# Mutating a nanobody against a Winogradskyella DUF4377 domain-containing protein

Target sequence: MKALFIAIFVGFSLLQEPEVFTLEATFIEYEDETFYFEDKDEKQYAFSSQNEVSKNQFDLTKGDFANKKFKIKYVVETEMDDDDEEYEVFKIISLELLK

Starting nanobody (VHH): QVQLQESGGGLVQAGGSLRLSCAASGSLSGLLFMDWDRQAPGKQRELVATIYSTGRTDYADSVKGRFTISRDNAKNTVYLQMNSLKPEDTAVYYCNAVIVNRDALVENYWGQGTQVTVSS

Predicted structure:
């Protein structure tokens, strides 16, 4: 029983691990529940949320982090809207302040 | 991947009304907001109205109280109701959708514009 249960948990665990993406960019603003960043090439990026870990590192809804450069780790998650259509949300999971 | 088509422009006398439509083809997944901009001949493009994915709206001072932006999610369509039109509202009106893609990049999609002409 335990060995079969362990095999099920391992397979289930692999299905739950999202791919982690990395970006270096400057924080611009939090506006309308969205975190905006800009990279060195002036490309804009938008994130919908911070997880608890990244908030404990740097809560971007508070303090004065505008124009600070970060190394950002984020995940892409799929959510459902009111019409049962899938959409993607971008969650910040780690922040490292860069010079 | 997203195409926008404006419609509803035309010639109208001062004091009249028009309703512009911006129909989107393709997915608006990741939409942050939609704008109406306008450009008169020889002038710079100016922002007229914004509707955010949260439903919040913003307007240029020159149109506040006269124009209303709204969205019909079921039809993937944004509207600009223009009341109390003035000759200075004469311009080509452009729809813009601002979307975040799978790389978290912010992308802009523009329609080709619809002409609004307000005669005195």
């Amino acid at each position: 029983m335990k060995a079969l249960f362990i095999a099920i948990f391992v397979g289930f665990s692999l299905l739950q691990e999202p791919e982690v993406f990395t970006l270096e960019a400057t924080f611009i603003e939090y506006e309308d529940e969205t975190f905006y960043f800009e990279d060195k090439d002036e490309k804009q990026y938008a994130f919908s949320s911070q997880n608890e870990v990244s908030k404990n590192q740097f809560d971007l809804t508070k303090g004065d982090f505008a124009n600070k450069k970060f190394k950002i780790k984020y995940v892409v998650e799929t959510e459902m809207d009111d019409d049962d259509e899938e959409y993607e949300v971008f969650k910040i999971i780690s922040l490292e302040l860069l010079k | 991947q997203v195409q926008l088509q404006e419609s509803g422009g035309g010639l109208v006398q001062a004091g009249g009304s028009l309703r512009l439509s911006c129909a989107a083809s393709g997915s608006l997944s990741g939409l942050l907001f939609m704008d109406w901009d306008r450009q008169a001949p020889g002038k710079q493009r100016e922002l007229v109205a914004t509707i955010y994915s949260t439903g919040r709206t913003d307007y240029a001072d020159s149109v506040k109280g006269r124009f209303t932006i709204s969205r019909d999610n079921a039809k993937n369509t944004v509207y600009l109701q223009m009341n109390s039109l003035k000759p200075e509202d004469t311009a080509v009106y452009y729809c813009n959708a601002v979307i975040v893609n799978r790389d978290a990049l912010v992308e802009n999609y523009w329609g080709q514009g619809t002409q609004v002409t307000v005669s005195s």

The target site lay mostly on strands, taking in E31, T34, Y36, K43 to F47, Y74, E85 to E88 and F90, along with the loop residues D32 and E33. It thus mixed acidic and aromatic side chains.

All structures and binding outcomes here came from computation, and none from experiment. Each candidate was compared with the parent sequence, the best design up to that point. Mutations always refer to the nanobody, which is numbered sequentially rather than by an antibody scheme.

## R56Q and R102S

Replacing R56 in CDR2 with glutamine and R102 in CDR3 with serine gave a candidate expected to be a weaker binder. Neither it nor the starting design could be placed reliably on the target. Losing positive charge may have been unhelpful beside an acidic surface, but no contacts confirmed this.

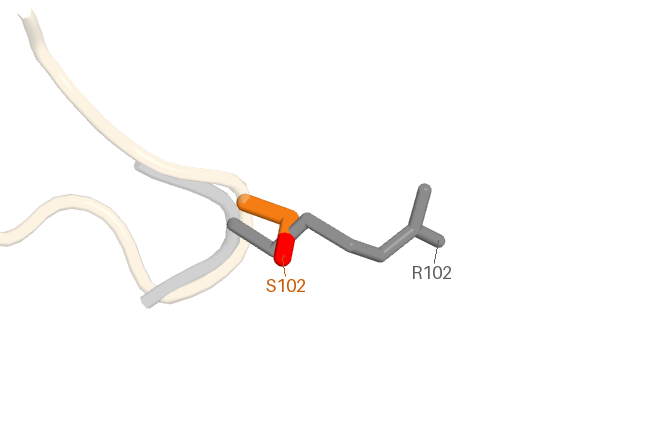
R102S, with the old binder overlaid on the new pose and no target residue near enough to draw; close-ups show old side chains in gray, new ones in orange and target residues in blue. The close-ups each come from a single predicted structure, whose polar contacts are dashed; a bond that most other predictions lack is treated as absent in the text.

## L105F

The CDR3 mutation L105F was also expected to weaken binding. It exchanged a branched aliphatic side chain for a larger aromatic one, but the binding mode remained uncertain and offered no explanation.

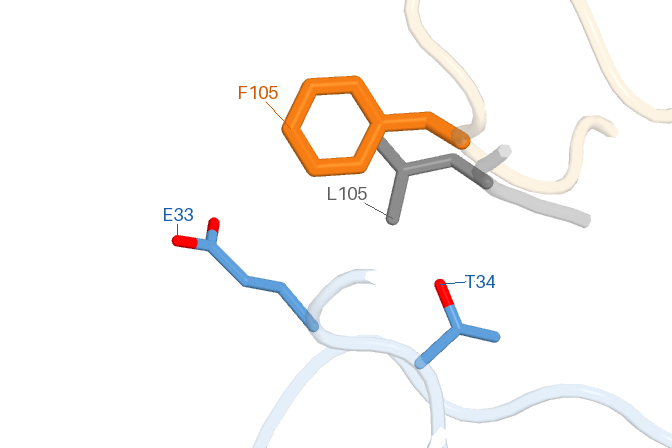
L105F near target E33 and T34, with the old binder overlaid on the new pose.

## R56I, A104L and L105M

With R56I in CDR2 and A104L and L105M in CDR3, the candidate was predicted to be a weaker binder. The loops became more hydrophobic overall without finding a definite place on the target.

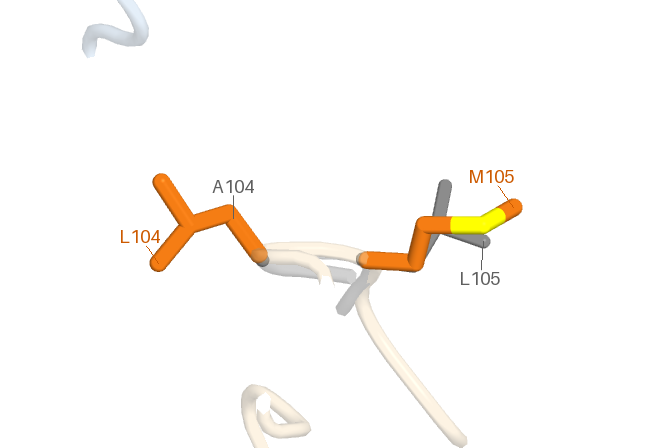
A104L and L105M, with the old binder overlaid on the new pose and no target residue near enough to draw.

## V100M and A104Y

Combining V100M and A104Y lowered the expected binding strength. Both enlarged CDR3 side chains, and again no dependable complex emerged. The starting design remained the parent sequence.

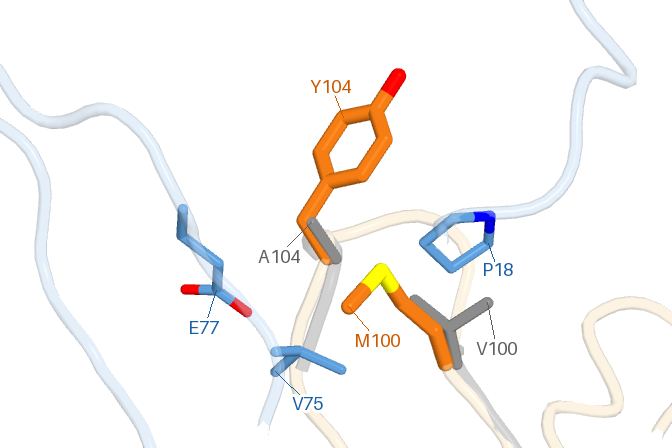
V100M and A104Y near target P18, V75 and E77, with the old binder overlaid on the new pose.

## V106P

V106P, in CDR3, was expected to make a weaker binder. Proline restricts the backbone and removes its amide hydrogen, although the unresolved binding mode left it unclear whether either effect mattered.

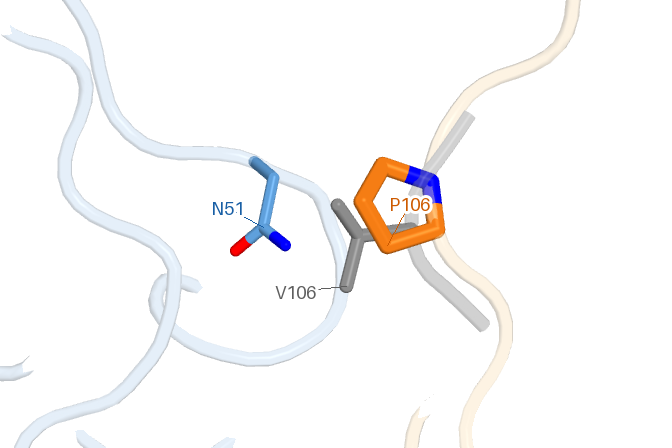
V106P near target N51, with the old binder overlaid on the new pose.

## S29R

The CDR1 mutation S29R produced a candidate expected to be a stronger binder. The nanobody now adopted a credible pose, in which R29 formed a salt bridge with target E88. A long, positive side chain plausibly helped locate the loop beside this acidic strand. The candidate became the parent sequence.

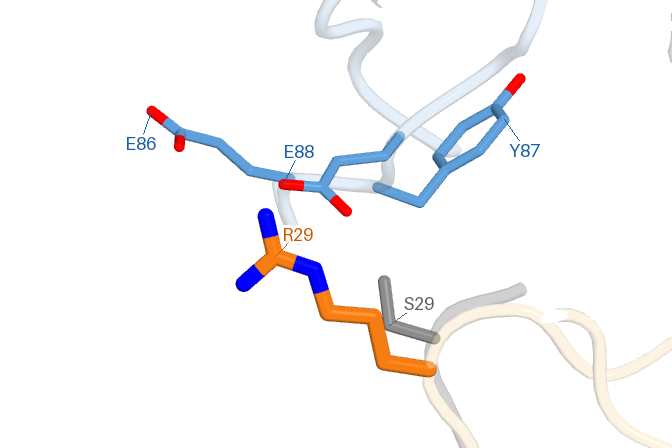
S29R beside target E86, Y87 and E88.

## F33W and V100T

A much weaker binder was predicted when F33W in CDR1 was paired with V100T in CDR3. In the parent sequence, F33 only grazed target Y36, while V100 rested against target A46 and F90. The candidate had no reliable placement. Threonine's hydroxyl may have suited that nonpolar contact poorly, or tryptophan may have been too bulky.

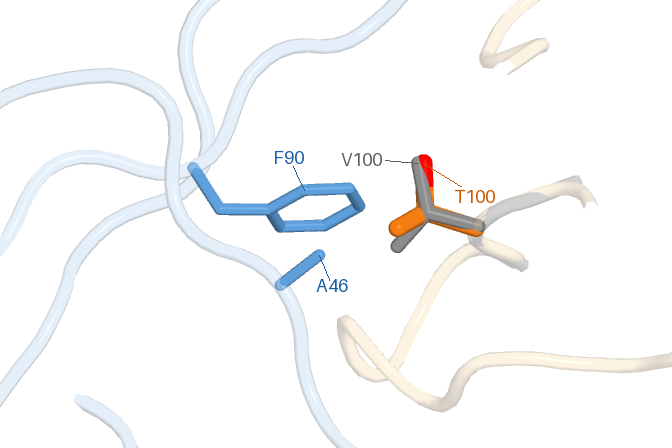
V100T with target A46 and F90.

## Y52V

On its own, Y52V in CDR2 was expected to weaken binding. Y52 had lain against target D32, whereas the shorter valine made no consistent contact. Nanobody T54 also lost its hydrogen bond and packing with D32, and nanobody L32 lost contact with target A46. In this parent sequence, the ring apparently helped support neighbouring interactions.

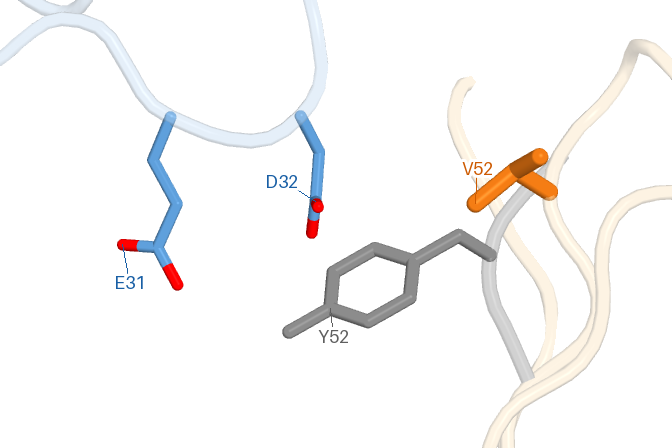
Y52V beside target E31 and D32.

## T54K and A104P

The candidate carrying T54K in CDR2 and A104P in CDR3 was expected to be a stronger binder. K54 traded threonine's hydrogen bond to target D32 for a salt bridge with E33. P104 kept alanine's backbone hydrogen bond to target A46 and its contacts with F47, Y74 and F90, and also reached Y45. Its compact nonpolar ring seemed well matched to this aromatic cluster.

Elsewhere, nanobody Y52 gained contact with target E31, while V100 lost contact with A46 and R102 lost its salt bridge to E88. Both mutations were carried forward, their separate contributions unknown.

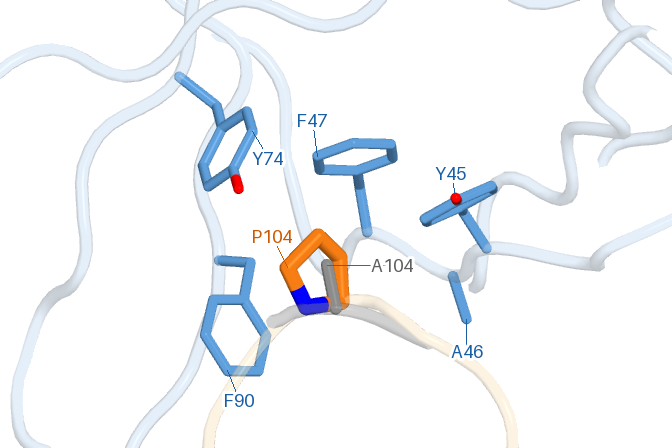
A104P among target Y45, A46, F47, Y74 and F90.

## R29S

Reverting with R29S left the expected binding strength about the same. R29 had by now paired with target E85, whereas serine only brushed D81, E85 and Y87. The arginine seemed dispensable once K54 and P104 were present, but the parent sequence retained it.

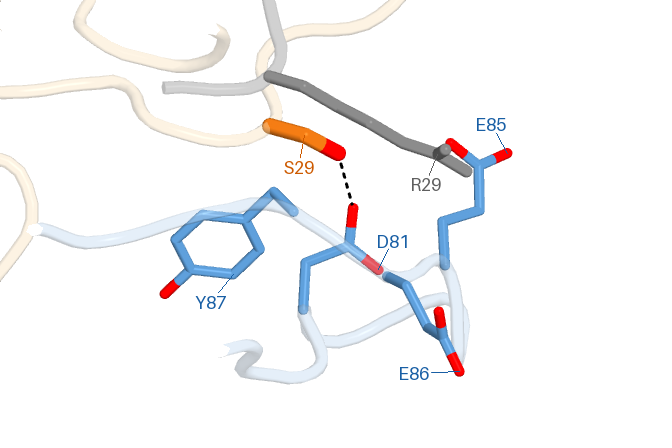
R29S near target D81, E85, E86 and Y87.

## Y52I, S53N and P104M

Introducing Y52I and S53N in CDR2 with P104M in CDR3 gave a weaker predicted binder. I52 still touched target D32 but lost tyrosine's hydrogen bond and packing with E31. Position 53 stayed marginal, shifting from target D32 to Y87, and M104 preserved proline's contacts.

Nanobody R56 lost its salt bridge to target E31. On the other hand, R29 and R102 gained salt bridges to E88, V100 regained A46, and nanobody D58 moved away from the like charge of E31. These mixed changes did not single out a cause.

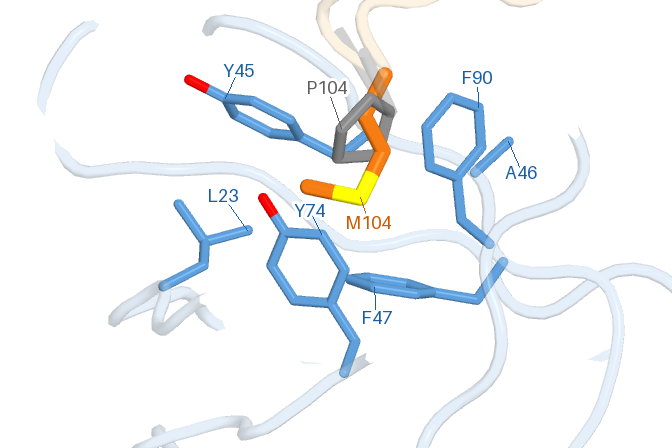
P104M among target L23, Y45, A46, F47, Y74 and F90.

## V100L and D103W

Together, the CDR3 mutations V100L and D103W were expected to make a far weaker binder. V100 had been in contact with target F90, which D103 only skimmed. With both enlarged, the complex could no longer be modelled with confidence, suggesting limited room beside F90.

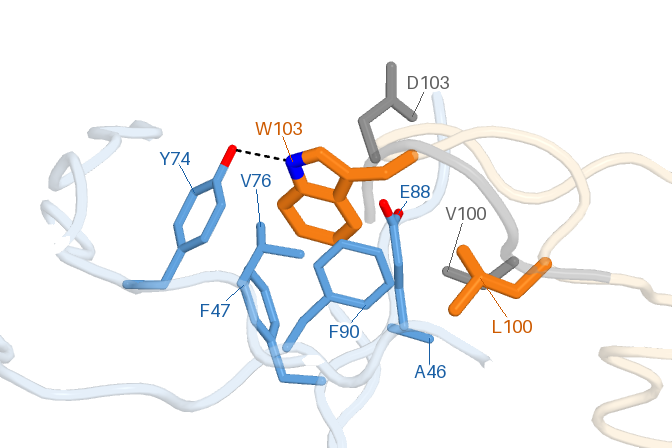
V100L and D103W near target A46, F47, Y74, E88 and F90.

## D58Y and P104Y

Expected binding fell sharply with D58Y in CDR2 and P104Y in CDR3. Replacing D58 removed a negative charge close to target E31, which might have been useful, yet the pose became unreliable. Tyrosine may have overfilled the aromatic site that held P104, although a penalty from Y58 could not be excluded.

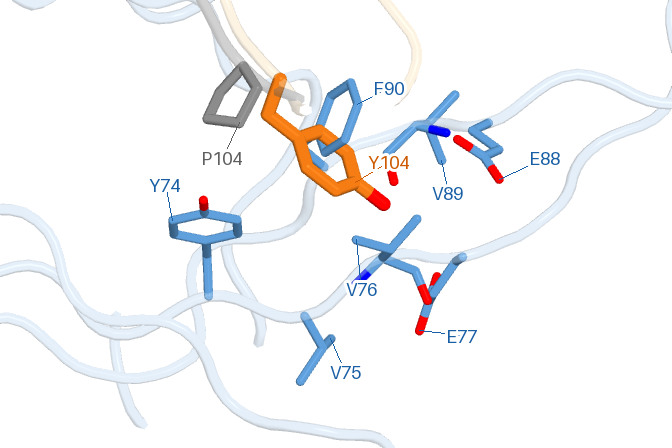
P104Y near target Y74, V76, E88 and F90, with the variant overlaid on the earlier design's pose.

## Y52V and S53T

Pairing Y52V with S53T in CDR2 yielded a candidate expected to be a stronger binder. V52 touched target D32 but gave up tyrosine's interactions with E31. S53 had grazed D32, and T53 had no lasting contact. Nanobody D58 no longer sat close to E31, so reduced repulsion may have contributed.

Y52V alone had been unfavourable in an earlier parent sequence, so its effect probably depended on context, such as T53 or K54. Both mutations were kept.

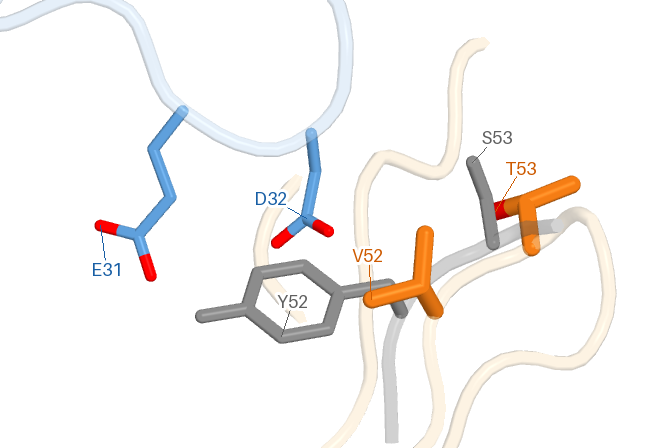
Y52V and S53T beside target E31 and D32.

## L32V, D103R and V106I

The combination of L32V in CDR1 with D103R and V106I in CDR3 was expected to be a much weaker binder. Nanobody L32 had leaned on target Y36, and D103 had been at the edge of F90. V106 had lain along target Q44, Y45 and A46, forming a backbone hydrogen bond with Q44. No trustworthy pose survived. Shortening L32 or enlarging V106 could have spoiled the fit, as could the charge reversal at 103.

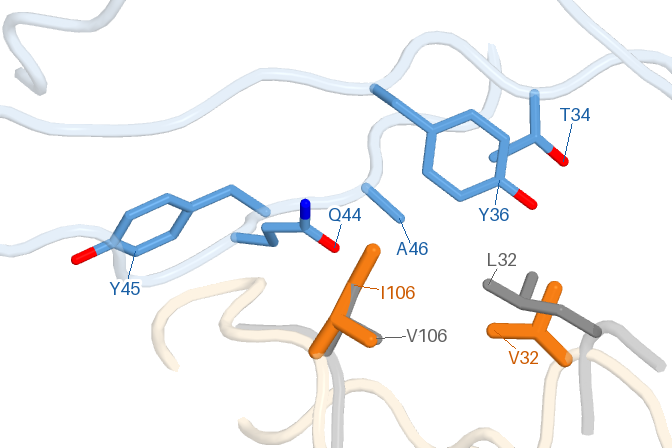
L32V and V106I near target T34, Y36, Q44, Y45 and A46.

## P104R and L105P

P104R with L105P, both in CDR3, brought a large drop in expected binding. P104 had occupied the aromatic cluster and L105 had covered target K43 and Y45, but the candidate lacked a dependable binding mode. Arginine put a charge at a nonpolar position, while proline may have distorted the backbone running alongside the target strand.

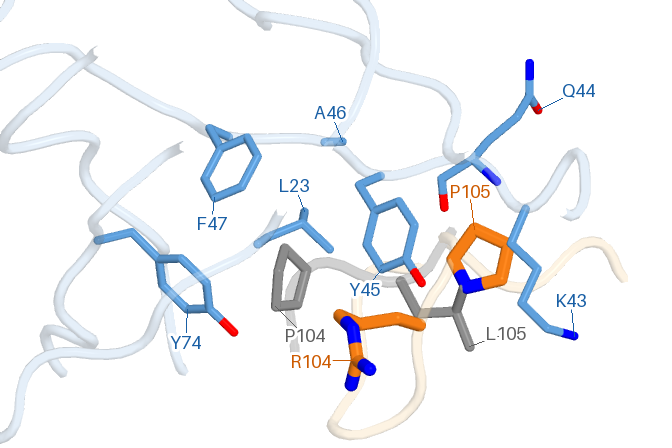
P104R and L105P near target K43 to F47 and Y74, with the variant overlaid on the earlier design's pose.

## L32Y, R56N and V106T

A far weaker binder was expected from L32Y in CDR1, R56N in CDR2 and V106T in CDR3, and its placement was uncertain. The mutations enlarged the side chain facing target Y36, removed the charge that R56 paired with target D32, and added a hydroxyl against Q44 to A46. Any of these could have contributed.

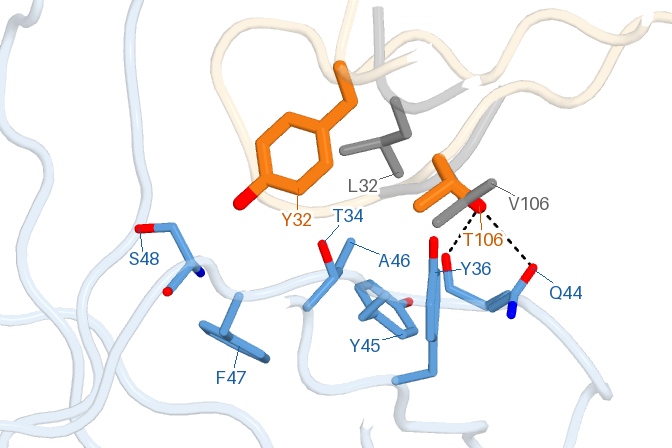
L32Y and V106T near target T34, Y36 and Q44 to S48.

## R29S, F33K and D103S

With R29S and F33K in CDR1 and D103S in CDR3, the candidate was expected to be a stronger binder. R29 had made a salt bridge with target E85, a hydrogen bond to the E86 backbone and contact with Y87, all residues that serine merely brushed. K33 had no persistent partner, where F33 had grazed target Y36. S103, like aspartate, only skimmed target F90.

Direct contacts therefore did not explain the gain. Removing an acid near the interface may have helped, but this was not tested alone. The candidate became the parent sequence.

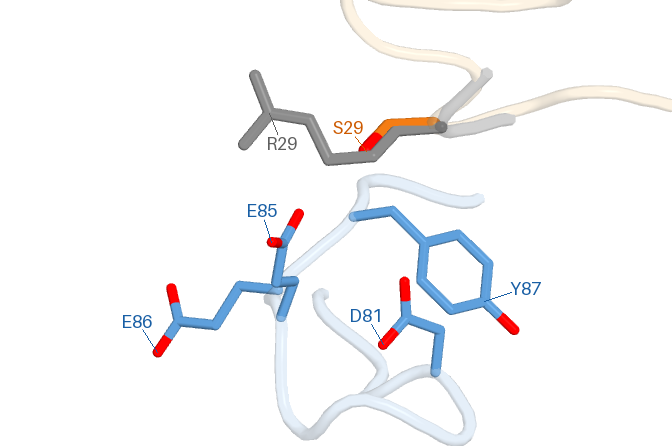
R29S beside target D81, E85, E86 and Y87.

## S103D and P104L

The CDR3 pair S103D and P104L was expected to give a much weaker binder. L104 kept proline's aromatic partners and the backbone hydrogen bond to target A46, while position 103 moved from the fringe of F90 to that of Y45. The pose shifted, so that nanobody V106 gained contact with target Y36 but K54 lost its salt bridge to E33. Leucine's bulk, the restored negative charge, or both may have displaced the nanobody.

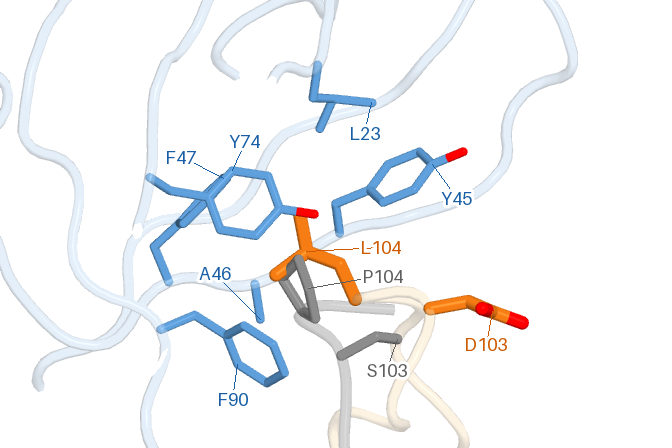
S103D and P104L near target L23, Y45, A46, F47, Y74 and F90.

## What the target wants from a binder

The best design was the candidate made with R29S, F33K and D103S. It differed from the start by F33K, Y52V, S53T, T54K, D103S and A104P, had a confidently modelled interface, and was expected to be a far stronger binder.

Final sequence: QVQLQESGGGLVQAGGSLRLSCAASGSLSGLLKMDWDRQAPGKQRELVATIVTKGRTDYADSVKGRFTISRDNAKNTVYLQMNSLKPEDTAVYYCNAVIVNRSPLVENYWGQGTQVTVSS

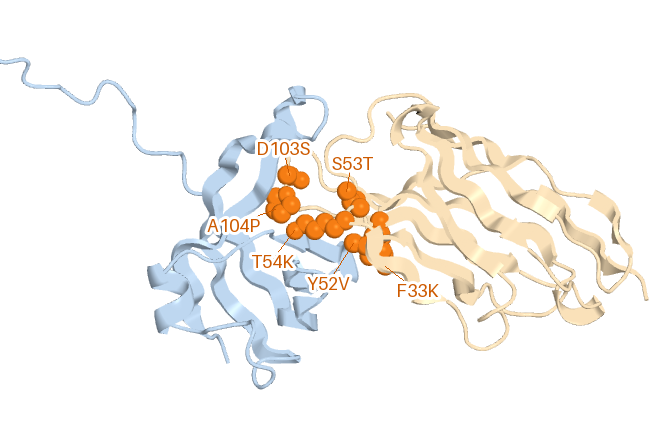
The final complex, with the target in pale blue, the nanobody in pale orange and side chains that differ from the start as orange spheres.

The predictions favoured a compact, nonpolar CDR3 lying along the target strand. P104 sat among target Y45, F47, Y74 and F90, L105 covered K43 and Y45, and V106 followed Q44 to A46. Backbone hydrogen bonds joined P104 to A46 and V106 to Q44. On the flanks, nanobody V100 met target F90 and L32 met Y36.

In CDR2, they favoured positive side chains facing the acidic loop region, with K54 paired to target E33 and R56 to E31 and D32. V52 also touched D32, but was favourable only in the right context. Arginine at 29 helped early and later became dispensable.

The predictions argued against side chains larger than proline at 104, bulkier or polar replacements for V100 and V106, changes to L32 or L105, and loss of the charge at 56. Most of that evidence came from combined mutations, so it applies less firmly to any single position.